# Substitutions in an antibody Fv against a bacterial CULT domain-containing protein

The target was a CULT domain-containing protein from bacteria.

Target sequence (residues unprefixed): MVYRIEVAGAHRHTFANPHGLVFQIGCFSEATGCRGTGPASDDFTWFSGYEWQVGVCARCGIHLGWRFISHRTSFFGLIVDRLRDTSLHPSQQP

Starting Fv (chains H: and L:, each numbered sequentially): VH: QVQLKESGPGILQPSQTLSLTCSFSGFSLTYIDFGASWIRQPSGKGLEWLAHILYNDKKGYNPSLKSRLKISKDTSNNQVFLKITSVDTADTATYYCVQWENLYWGQGTSVTVSS VL: DIVLTQSPGSLAVSLGQRATISCRASESLLRRGFIMMHWYQQKPGQPPKLLIYRVSKRKSGIPDRFSGSGSRTDFTLTINPVEADDVATYYCQQPNEDSETFGAGTKLEIK

Predicted starting complex, target first:
């Protein structure tokens, strides 16, 4: 379902939003069952050179994290605890 | 695109309850990073935080006003509400709602409490 | 209950000079590894405009003559050089999950 990658030197990151809510996210190059929704924005982006948009479960619409989009590539930053709650499981490439 | 708009009664009398609504578009109140705050500013004076609410219905209130404040939300209609009971002239202010994830402020709604 | 004390209450600065505005918190703002301290500019009839977030990061579109610094309890907004468009009131803010606080504001004028 998902393929782990490293972005900015790590797969897993801890970030805060502008109001101090803290999230642990994992970075994935592919996340079948996730889709980006809504407008993309660079406001407060956690990854330089990327815009972000909300990432939701394609099946149920639950908020899973964010899709990060650059000029050349994109990836999903998914909230680790939400992956367990939605039956999405991290995978490693064989 | 995310947008916020406050609405309220404009004018009300002392002892009444002030009811305020903040309407959101382009964002879901069910998203885990959703939060909204109510902040007021009397003319020519500073900013005063009143209350906030998170996606999971966790709430915070200004301690000096807590007994008069009630914040709530309606996720189906993308609205956040604030009630202030027993108003007096000191509650005359511009009232703002603020979205947490990008710190965008609404335009504000003016409220006057007159005797 | 966190109190933010801004100083000075008002400030007059010549065009081209440096303005320095202080914000002191009654306790450390370090929470879960992060310090949330923001600076806003407000002109009459407008909502506050975010300048600096998380102590020192400039919001997109804000000129680099605005800078922020500080640690835990002592924070500074610096405007260098001051321009005519900078006439406004400046507020510091600490937000968190429990409570939110603003400083009382600092009015900047050109002398």
């Amino acid at each position: 379902m998902v393929y782990r990658i490293e972005v900015a030197g790590a797969h897993r990151h801890t970030f805060a939003n502008p109001h101090g809510l803290v999230f642990q996210i994992g970075c994935f190059s592919e996340a079948t069952g996730c889709r980006g929704t809504g407008p993309a924005s660079d406001d407060f982006t956690w990854f330089s050179g990327y815009e972000w948009q909300v990432g939701v479960c394609a099946r149920c619409g639950i908020h899973l994290g964010w899709r990060f989009i650059s000029h050349r590539t994109s990836f999903f930053g998914l909230i680790v605890d939400r992956l367990r709650d939605t039956s999405l499981h991290p995978s490693q490439q064989p | 695109q995310v947008q916020l708009k406050e609405s309220g009664p404009g004018i009300l009398q002392p002892s009444q309850t002030l009811s305020l609504t903040c309407s959101f578009s382009g964002f879901s109140l069910t998203y885990i990073d959703f939060g909204a705050s109510w902040i007021r500013q009397p003319s020519g004076k500073g900013l005063e935080w009143l209350a906030h609410i998170l996606y999971n219905d966790k709430k915070g209130y200004n301690p000096s006003l807590k007994s008069r404040l009630k914040i709530s939300k309606d996720t189906s209609n993308n609205q956040v509400f604030l009630k202030i009971t027993s108003v007096d002239t000191a509650d005359t202010a511009t009232y703002y709602c603020v979205q947490w994830e990008n710190l965008y402020w609404g335009q504000g709604t003016s409220v006057t409490v007159s005797s | 209950d966190i109190v933010l004390t801004q100083s000075p209450g008002s400030l007059a600065v010549s065009l081209g000079q440096r303005a320095t505005i202080s914000c002191r918190a009654s306790e450390s703002l370090l929470r879960r590894g992060f310090i949330m301290m923001h600076w806003y500019q407000q002109k009459p009839g407008q909502p506050p405009k975010l300048l600096i977030y998380r102590v020192s990061k400039r919001k997109s579109g804000i000129p680099d003559r605005f800078s922020g610094s500080g640690s835990r309890t002592d924070f500074t907004l610096t405007i260098n050089p001051v321009e005519a468009d900078d006439v406004a009131t400046y507020y510091c803010q600490q937000p968190n999950e429990d409570s939110e606080t603003f400083g009382a504001g600092t009015k900047l004028e050109i002398k």

All structures and binding outcomes here were predicted by a model, and none was measured experimentally.

## H:p.Tyr31Asp + H:p.Leu103Asn

This pair reduced predicted binding relative to the starting Fv, which remained the incumbent. H:Tyr31 had rested against Val54, Val56 and His63, and H:Leu103 against Pro18. The mutant could not be placed reliably, perhaps because small polar groups suited these largely nonpolar surfaces poorly.

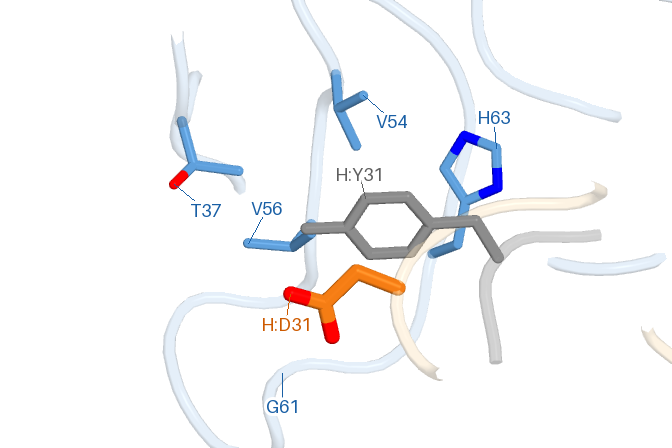
H:p.Tyr31Asp overlaid on the earlier pose near Val54, Val56 and His63, with the old side chain gray, the new orange and target residues blue. Each close-up shows one of several predicted models, with close polar atoms joined by dashes; the text goes by what most predictions agree on, which may be fewer bonds.

## H:p.Tyr104Arg + L:p.Phe34Gly

The calculation favored this double mutant, which became the incumbent. Neither residue at H:104 made steady target contact, and glycine gave up the packing of L:Phe34 against Thr14, Phe15, Ala16 and Val22. The contacts did not explain the gain.

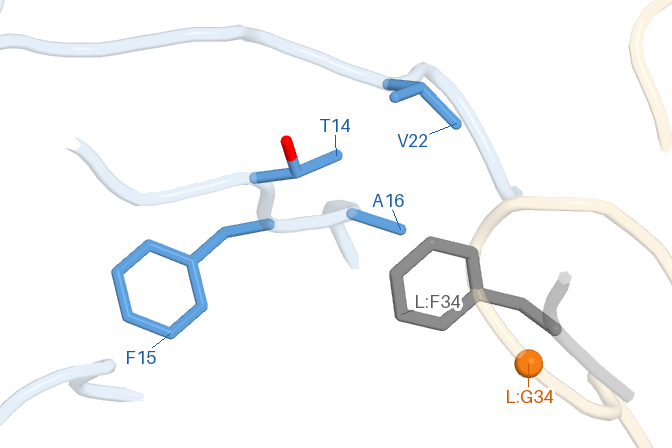
L:p.Phe34Gly beside Thr14, Phe15, Ala16 and Val22.

## H:p.Asn102Arg

With arginine at H:102, predicted affinity rose sharply, and the substitution was kept. Asparagine had only grazed Asp43, Phe44 and Trp52, whereas arginine lay against Trp52. A long, positive side chain plausibly suited an aromatic ring with acidic neighbors.

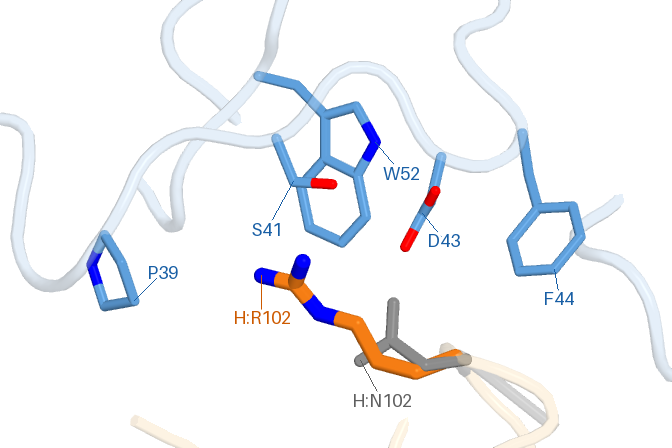
H:p.Asn102Arg near Asp43, Phe44 and Trp52.

## H:p.Ile32Ala + H:p.Arg102Asn

These substitutions were strongly disfavored by the calculation. H:Ala32 kept the backbone hydrogen bond to His63 but lost isoleucine's contacts with Phe23, Ile79 and Arg82. H:Asn102 left Trp52 and merely brushed Phe44, while H:Trp100 lost Leu21. Undoing the preceding gain probably contributed.

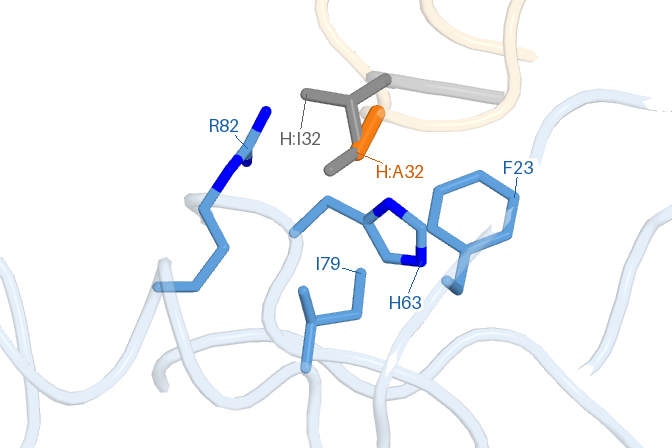
H:p.Ile32Ala among Phe23, His63, Ile79 and Arg82.

## H:p.Ile32Met

Methionine at H:32 left predicted binding essentially unchanged and was not adopted. It retained the His63 backbone bond and the packing against Ile79 and Arg82. Its loss of Phe23 may have been offset by a new hydrogen bond from H:Asp33 to Trp66.

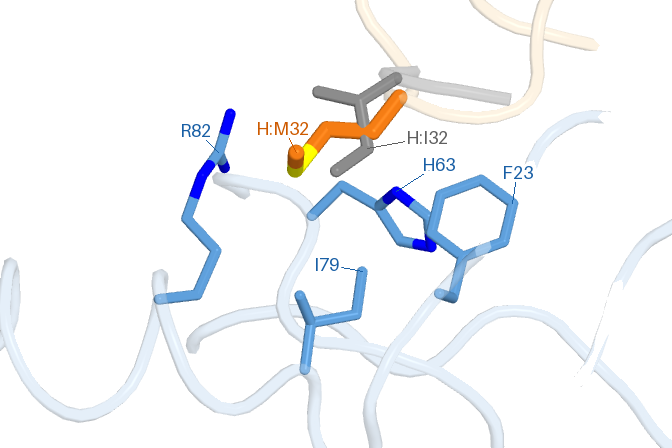
H:p.Ile32Met with Phe23, His63, Ile79 and Arg82.

## H:p.Phe27Tyr + H:p.Ile32Met + L:p.Gly34Phe

This triple mutant was expected to be a stronger binder and became the incumbent. H:Tyr27 reached Val54, where phenylalanine had made no steady contact, and the restored L:Phe34 covered Phe15, Ala16 and Val22. H:Met32 kept His63 and Arg82 but lost Phe23 and Ile79. Elsewhere, H:Val2 met Pro39, H:Asp33 hydrogen-bonded to Trp66 and H:Arg102 met Ser41. Methionine alone had been neutral, which suggested a role for the other substitutions without isolating either.

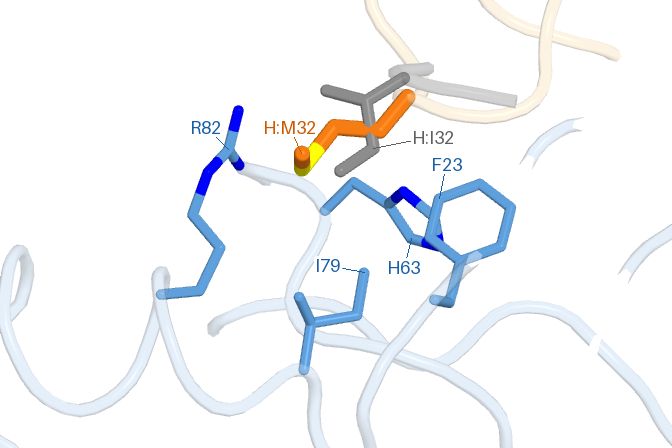
H:p.Ile32Met in the triple mutant, near Phe23, His63, Ile79 and Arg82.

## H:p.Tyr31Val + H:p.Glu101Ile

Predicted affinity fell steeply with this pair. The shorter H:Val31 touched Val54 and His63 but missed Val56, while H:Ile101 lay against Trp52 as glutamate had. H:Arg102 gained a salt bridge to Asp43 but lost its hydrogen bond to the Trp52 backbone, and H:Asp33 lost its bond to Trp66. Either substitution could have been responsible.

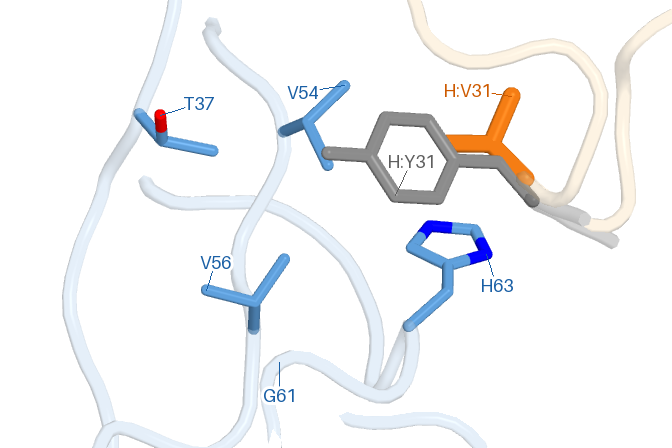
H:p.Tyr31Val facing Val54, Val56 and His63.

## H:p.Tyr31Trp

Tryptophan at H:31 was disfavored by the calculation. It preserved tyrosine's contacts and added Thr37 and a hydrogen bond to the Gly61 backbone, although H:Val2 lost Pro39. The larger ring may have disturbed the fit nearby despite touching more of the target.

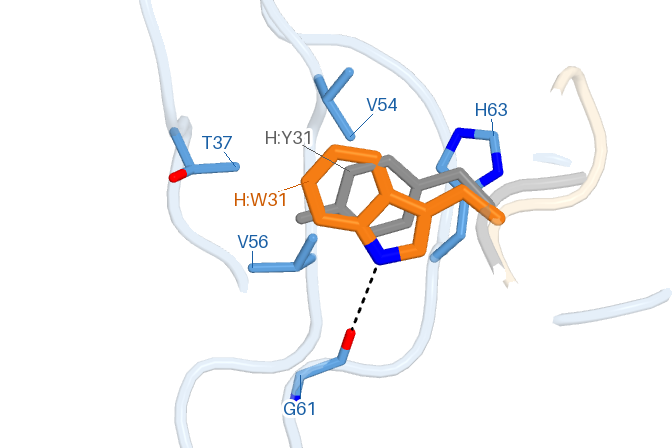
H:p.Tyr31Trp with Thr37, Val54, Val56, Gly61 and His63.

## H:p.Met32Leu + H:p.Asp33Phe + H:p.Trp100Ser

Together these greatly reduced predicted binding. The pose shifted, and H:Leu32 lost hold of His63 and Arg82. H:Phe33 touched His63 instead of Phe23 and Trp66. H:Ser100 still touched His19 but lacked tryptophan's hydrogen bond to it and its contact with Leu21. H:Tyr27 and H:Tyr31 both left Val54, suggesting a broad disruption.

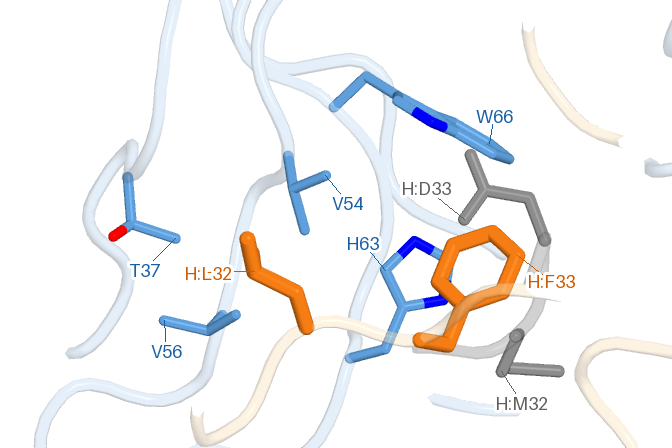
H:p.Asp33Phe + H:p.Met32Leu near Val54, His63 and Trp66, with the old binder overlaid on the new pose.

## H:p.Arg102Ile + L:p.Met36Trp + L:p.Pro95Gln

A much weaker binder was expected from this combination, and no dependable pose emerged. In the incumbent, H:Arg102 hydrogen-bonded to Ser41 and to the backbones of Ser41 and Trp52, which an isoleucine side chain cannot do. L:Met36 had fitted against Ala16, Pro18 and Gly20, and L:Pro95 against His19, where larger residues may have crowded the target.

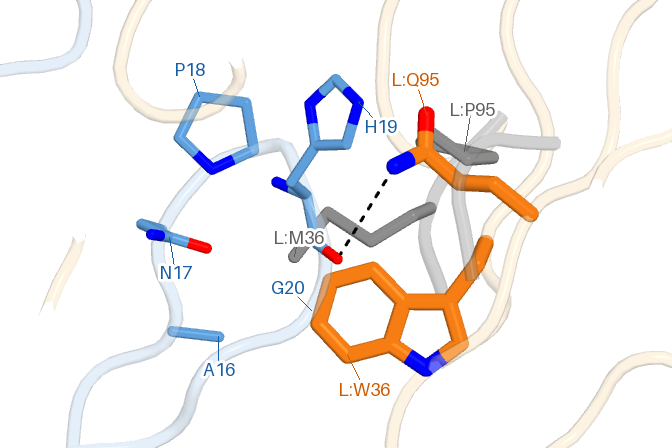
L:p.Met36Trp + L:p.Pro95Gln beside Ala16, Pro18, His19 and Gly20.

## L:p.Met36Arg

Arginine at L:36 made predicted affinity fall sharply. It touched Gly20 and hydrogen-bonded to its backbone, but surrendered methionine's packing against Ala16 and Pro18. L:His38 also stopped packing against Pro18. This patch appeared to prefer a nonpolar side chain to a charged one.

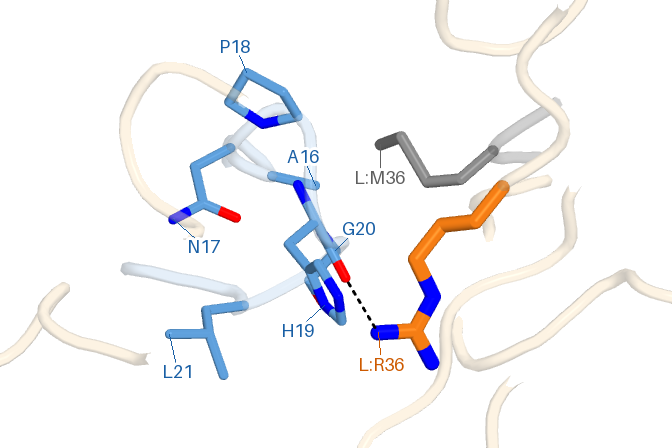
L:p.Met36Arg near Ala16, Pro18 and Gly20.

## H:p.Tyr31Leu + H:p.Glu101Tyr

The calculation strongly disfavored this mutant. Like valine, H:Leu31 kept Val54 and His63 but missed Val56, while H:Tyr101 stayed against Trp52. L:Pro95 lost its backbone bond to His19. Both aliphatic replacements at H:31 had come with removal of H:Glu101, so the effects could not be separated.

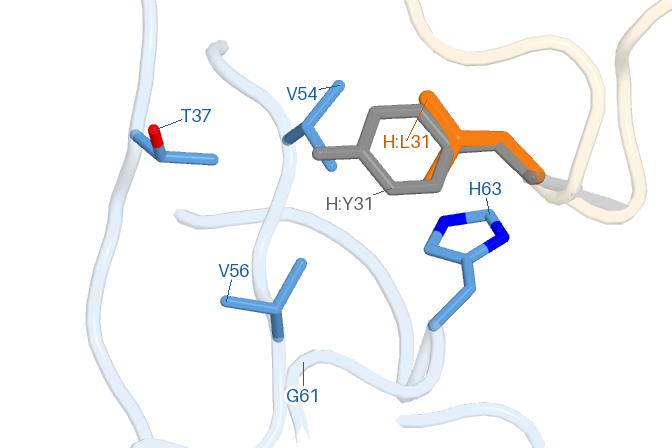
H:p.Tyr31Leu facing Val54, Val56 and His63.

## H:p.Tyr31Asp + H:p.Arg102Pro

Predicted binding was greatly reduced by this pair, and the placement was uncertain. Aspartate probably suited tyrosine's valine-lined site poorly. Proline could not supply arginine's hydrogen bonds to Ser41 and Trp52, and may also have distorted the binder's loop.

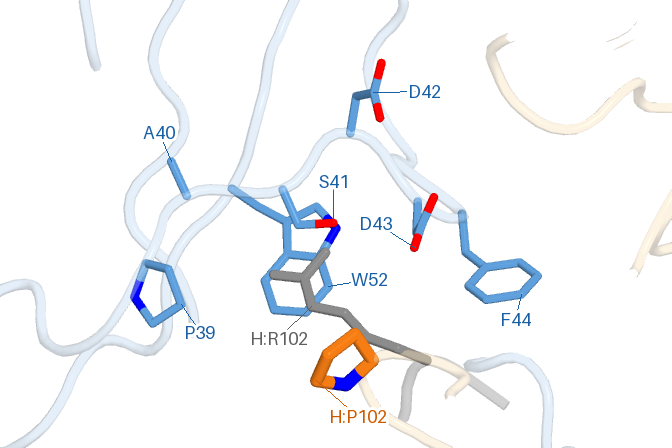
H:p.Arg102Pro near Ser41, Asp43 and Trp52.

## H:p.Leu54Met + H:p.Arg102Lys + L:p.Tyr53Leu

For this triple mutant, predicted affinity fell. H:Met54 kept Leu21, and L:Leu53 kept Phe44 while adding Pro18. H:Lys102 hydrogen-bonded to Ser41 and touched Asp43, Phe44 and Trp52, but lacked arginine's bonds to the target backbone. Charge alone may have been insufficient, though lysine was not tested separately.

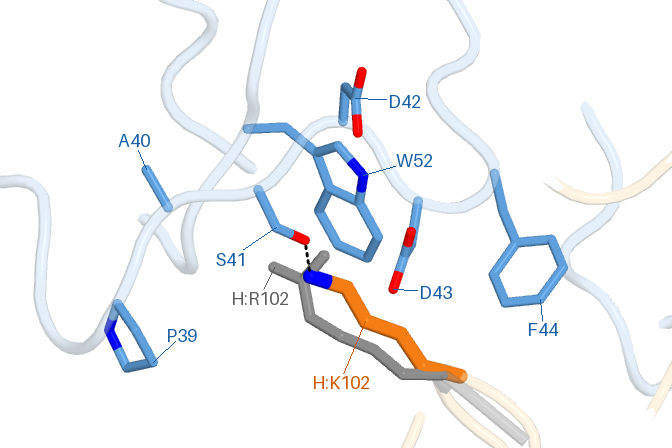
H:p.Arg102Lys among Ser41, Asp43, Phe44 and Trp52.

## H:p.Arg102Val

Valine at H:102 was expected to give a weaker binder. It still touched Trp52 but lost Ser41 and all of arginine's hydrogen bonds. This single substitution suggested that packing accounted for only part of arginine's contribution.

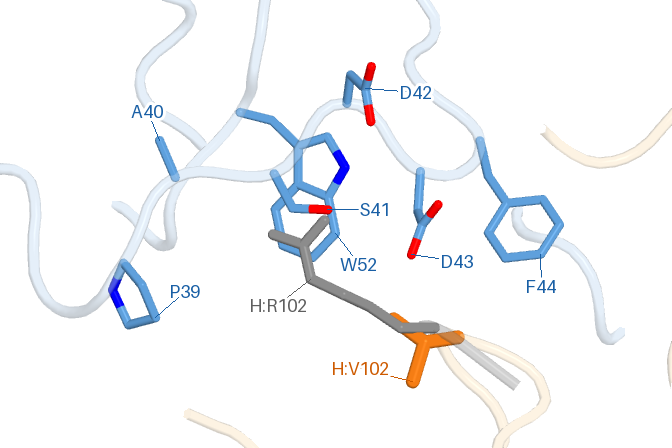
H:p.Arg102Val beside Ser41 and Trp52.

## H:p.Asp33Tyr + H:p.Arg102Asn

This pair caused a large fall in predicted affinity. H:Tyr33 touched Val54, His63 and Trp66 but lost Phe23 and the Trp66 hydrogen bond, and H:Tyr27 left Val54. H:Asn102 touched Trp52 and hydrogen-bonded to Asp43, apparently a poor exchange for arginine's bonds.

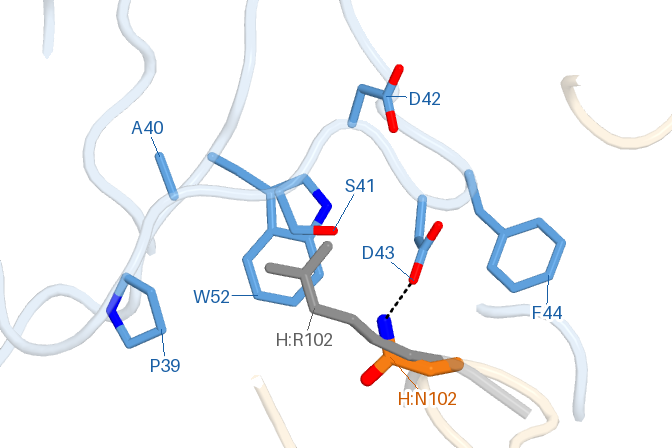
H:p.Arg102Asn near Ser41, Asp43 and Trp52.

## H:p.Arg102Glu

Glutamate at H:102 was heavily disfavored by the calculation. Packing against Trp52 survived, but arginine's hydrogen bonds vanished and a negative charge now sat close to Asp43. Repulsion could explain why it fared worse than valine.

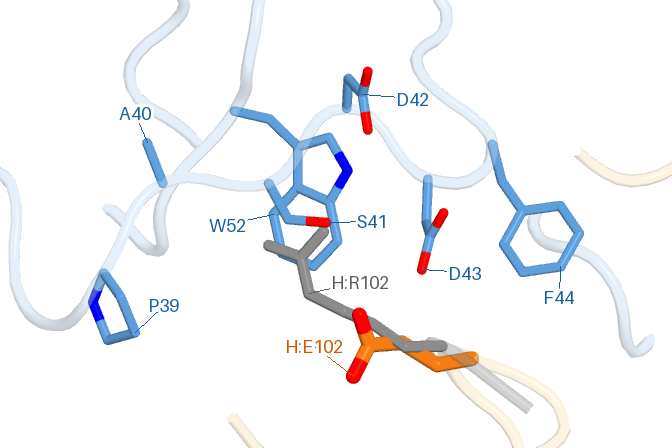
H:p.Arg102Glu with Ser41, Asp42, Asp43 and Trp52.

## H:p.Arg102Trp + H:p.Leu103Gln + L:p.Phe34Leu

These substitutions greatly reduced predicted binding and gave no reliable pose. They replaced H:Arg102 at Ser41 and Trp52, H:Leu103 at Pro18 and Phe44, and L:Phe34 at Phe15, Ala16 and Val22. The cost could not be assigned to any one of them.

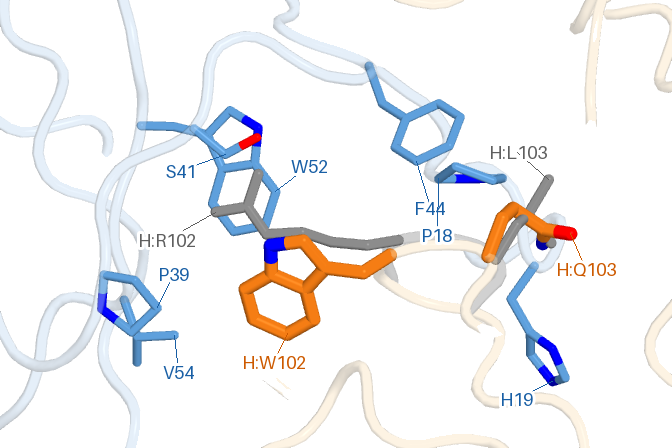
H:p.Arg102Trp + H:p.Leu103Gln near Pro18, Ser41, Phe44 and Trp52.

## The final design and what the predictions favored

The best design was the incumbent established by H:p.Phe27Tyr + H:p.Ile32Met + L:p.Gly34Phe. With L:Phe34 restored, it differed from the start by H:p.Phe27Tyr + H:p.Ile32Met + H:p.Asn102Arg + H:p.Tyr104Arg. Its interface was confidently modelled, and it was expected to be a much stronger binder than the starting Fv.

Final sequence: VH: QVQLKESGPGILQPSQTLSLTCSFSGYSLTYMDFGASWIRQPSGKGLEWLAHILYNDKKGYNPSLKSRLKISKDTSNNQVFLKITSVDTADTATYYCVQWERLRWGQGTSVTVSS VL: DIVLTQSPGSLAVSLGQRATISCRASESLLRRGFIMMHWYQQKPGQPPKLLIYRVSKRKSGIPDRFSGSGSRTDFTLTINPVEADDVATYYCQQPNEDSETFGAGTKLEIK

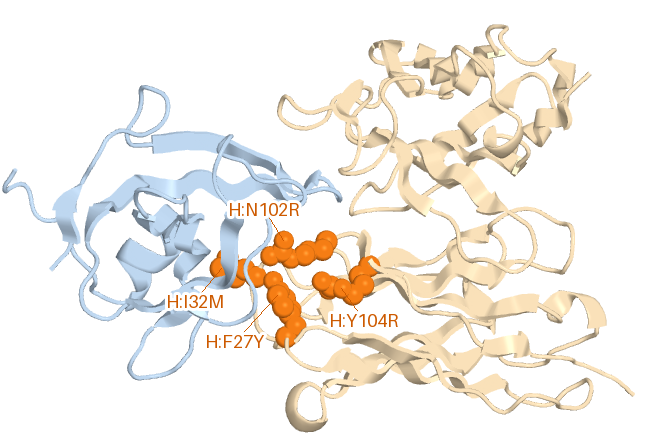
The final complex, with the target pale blue, the binder pale orange and side chains that differ from the start as orange spheres.

The predictions most clearly favored arginine at H:102, lying against Trp52 and hydrogen-bonding to Ser41 and the target backbone. They also preferred tyrosine to tryptophan at H:31, over Val54, Val56 and His63, and nonpolar methionine to arginine at L:36, beside Ala16 and Pro18. H:32 accepted isoleucine or methionine, with its backbone bonded to His63.

Support for other residues came only from combined substitutions: aromatic rings in H:Tyr27, H:Trp100 and L:Phe34, a small hydrogen-bond acceptor in H:Asp33, glutamate at H:101, and nonpolar H:Leu103 against Pro18 and Phe44.

The predictions argued against negative charge at H:102, positive charge at L:36 and, less directly, bulky rings at H:33 or shorter side chains at H:31. New contacts often failed to improve predicted binding when established ones were lost.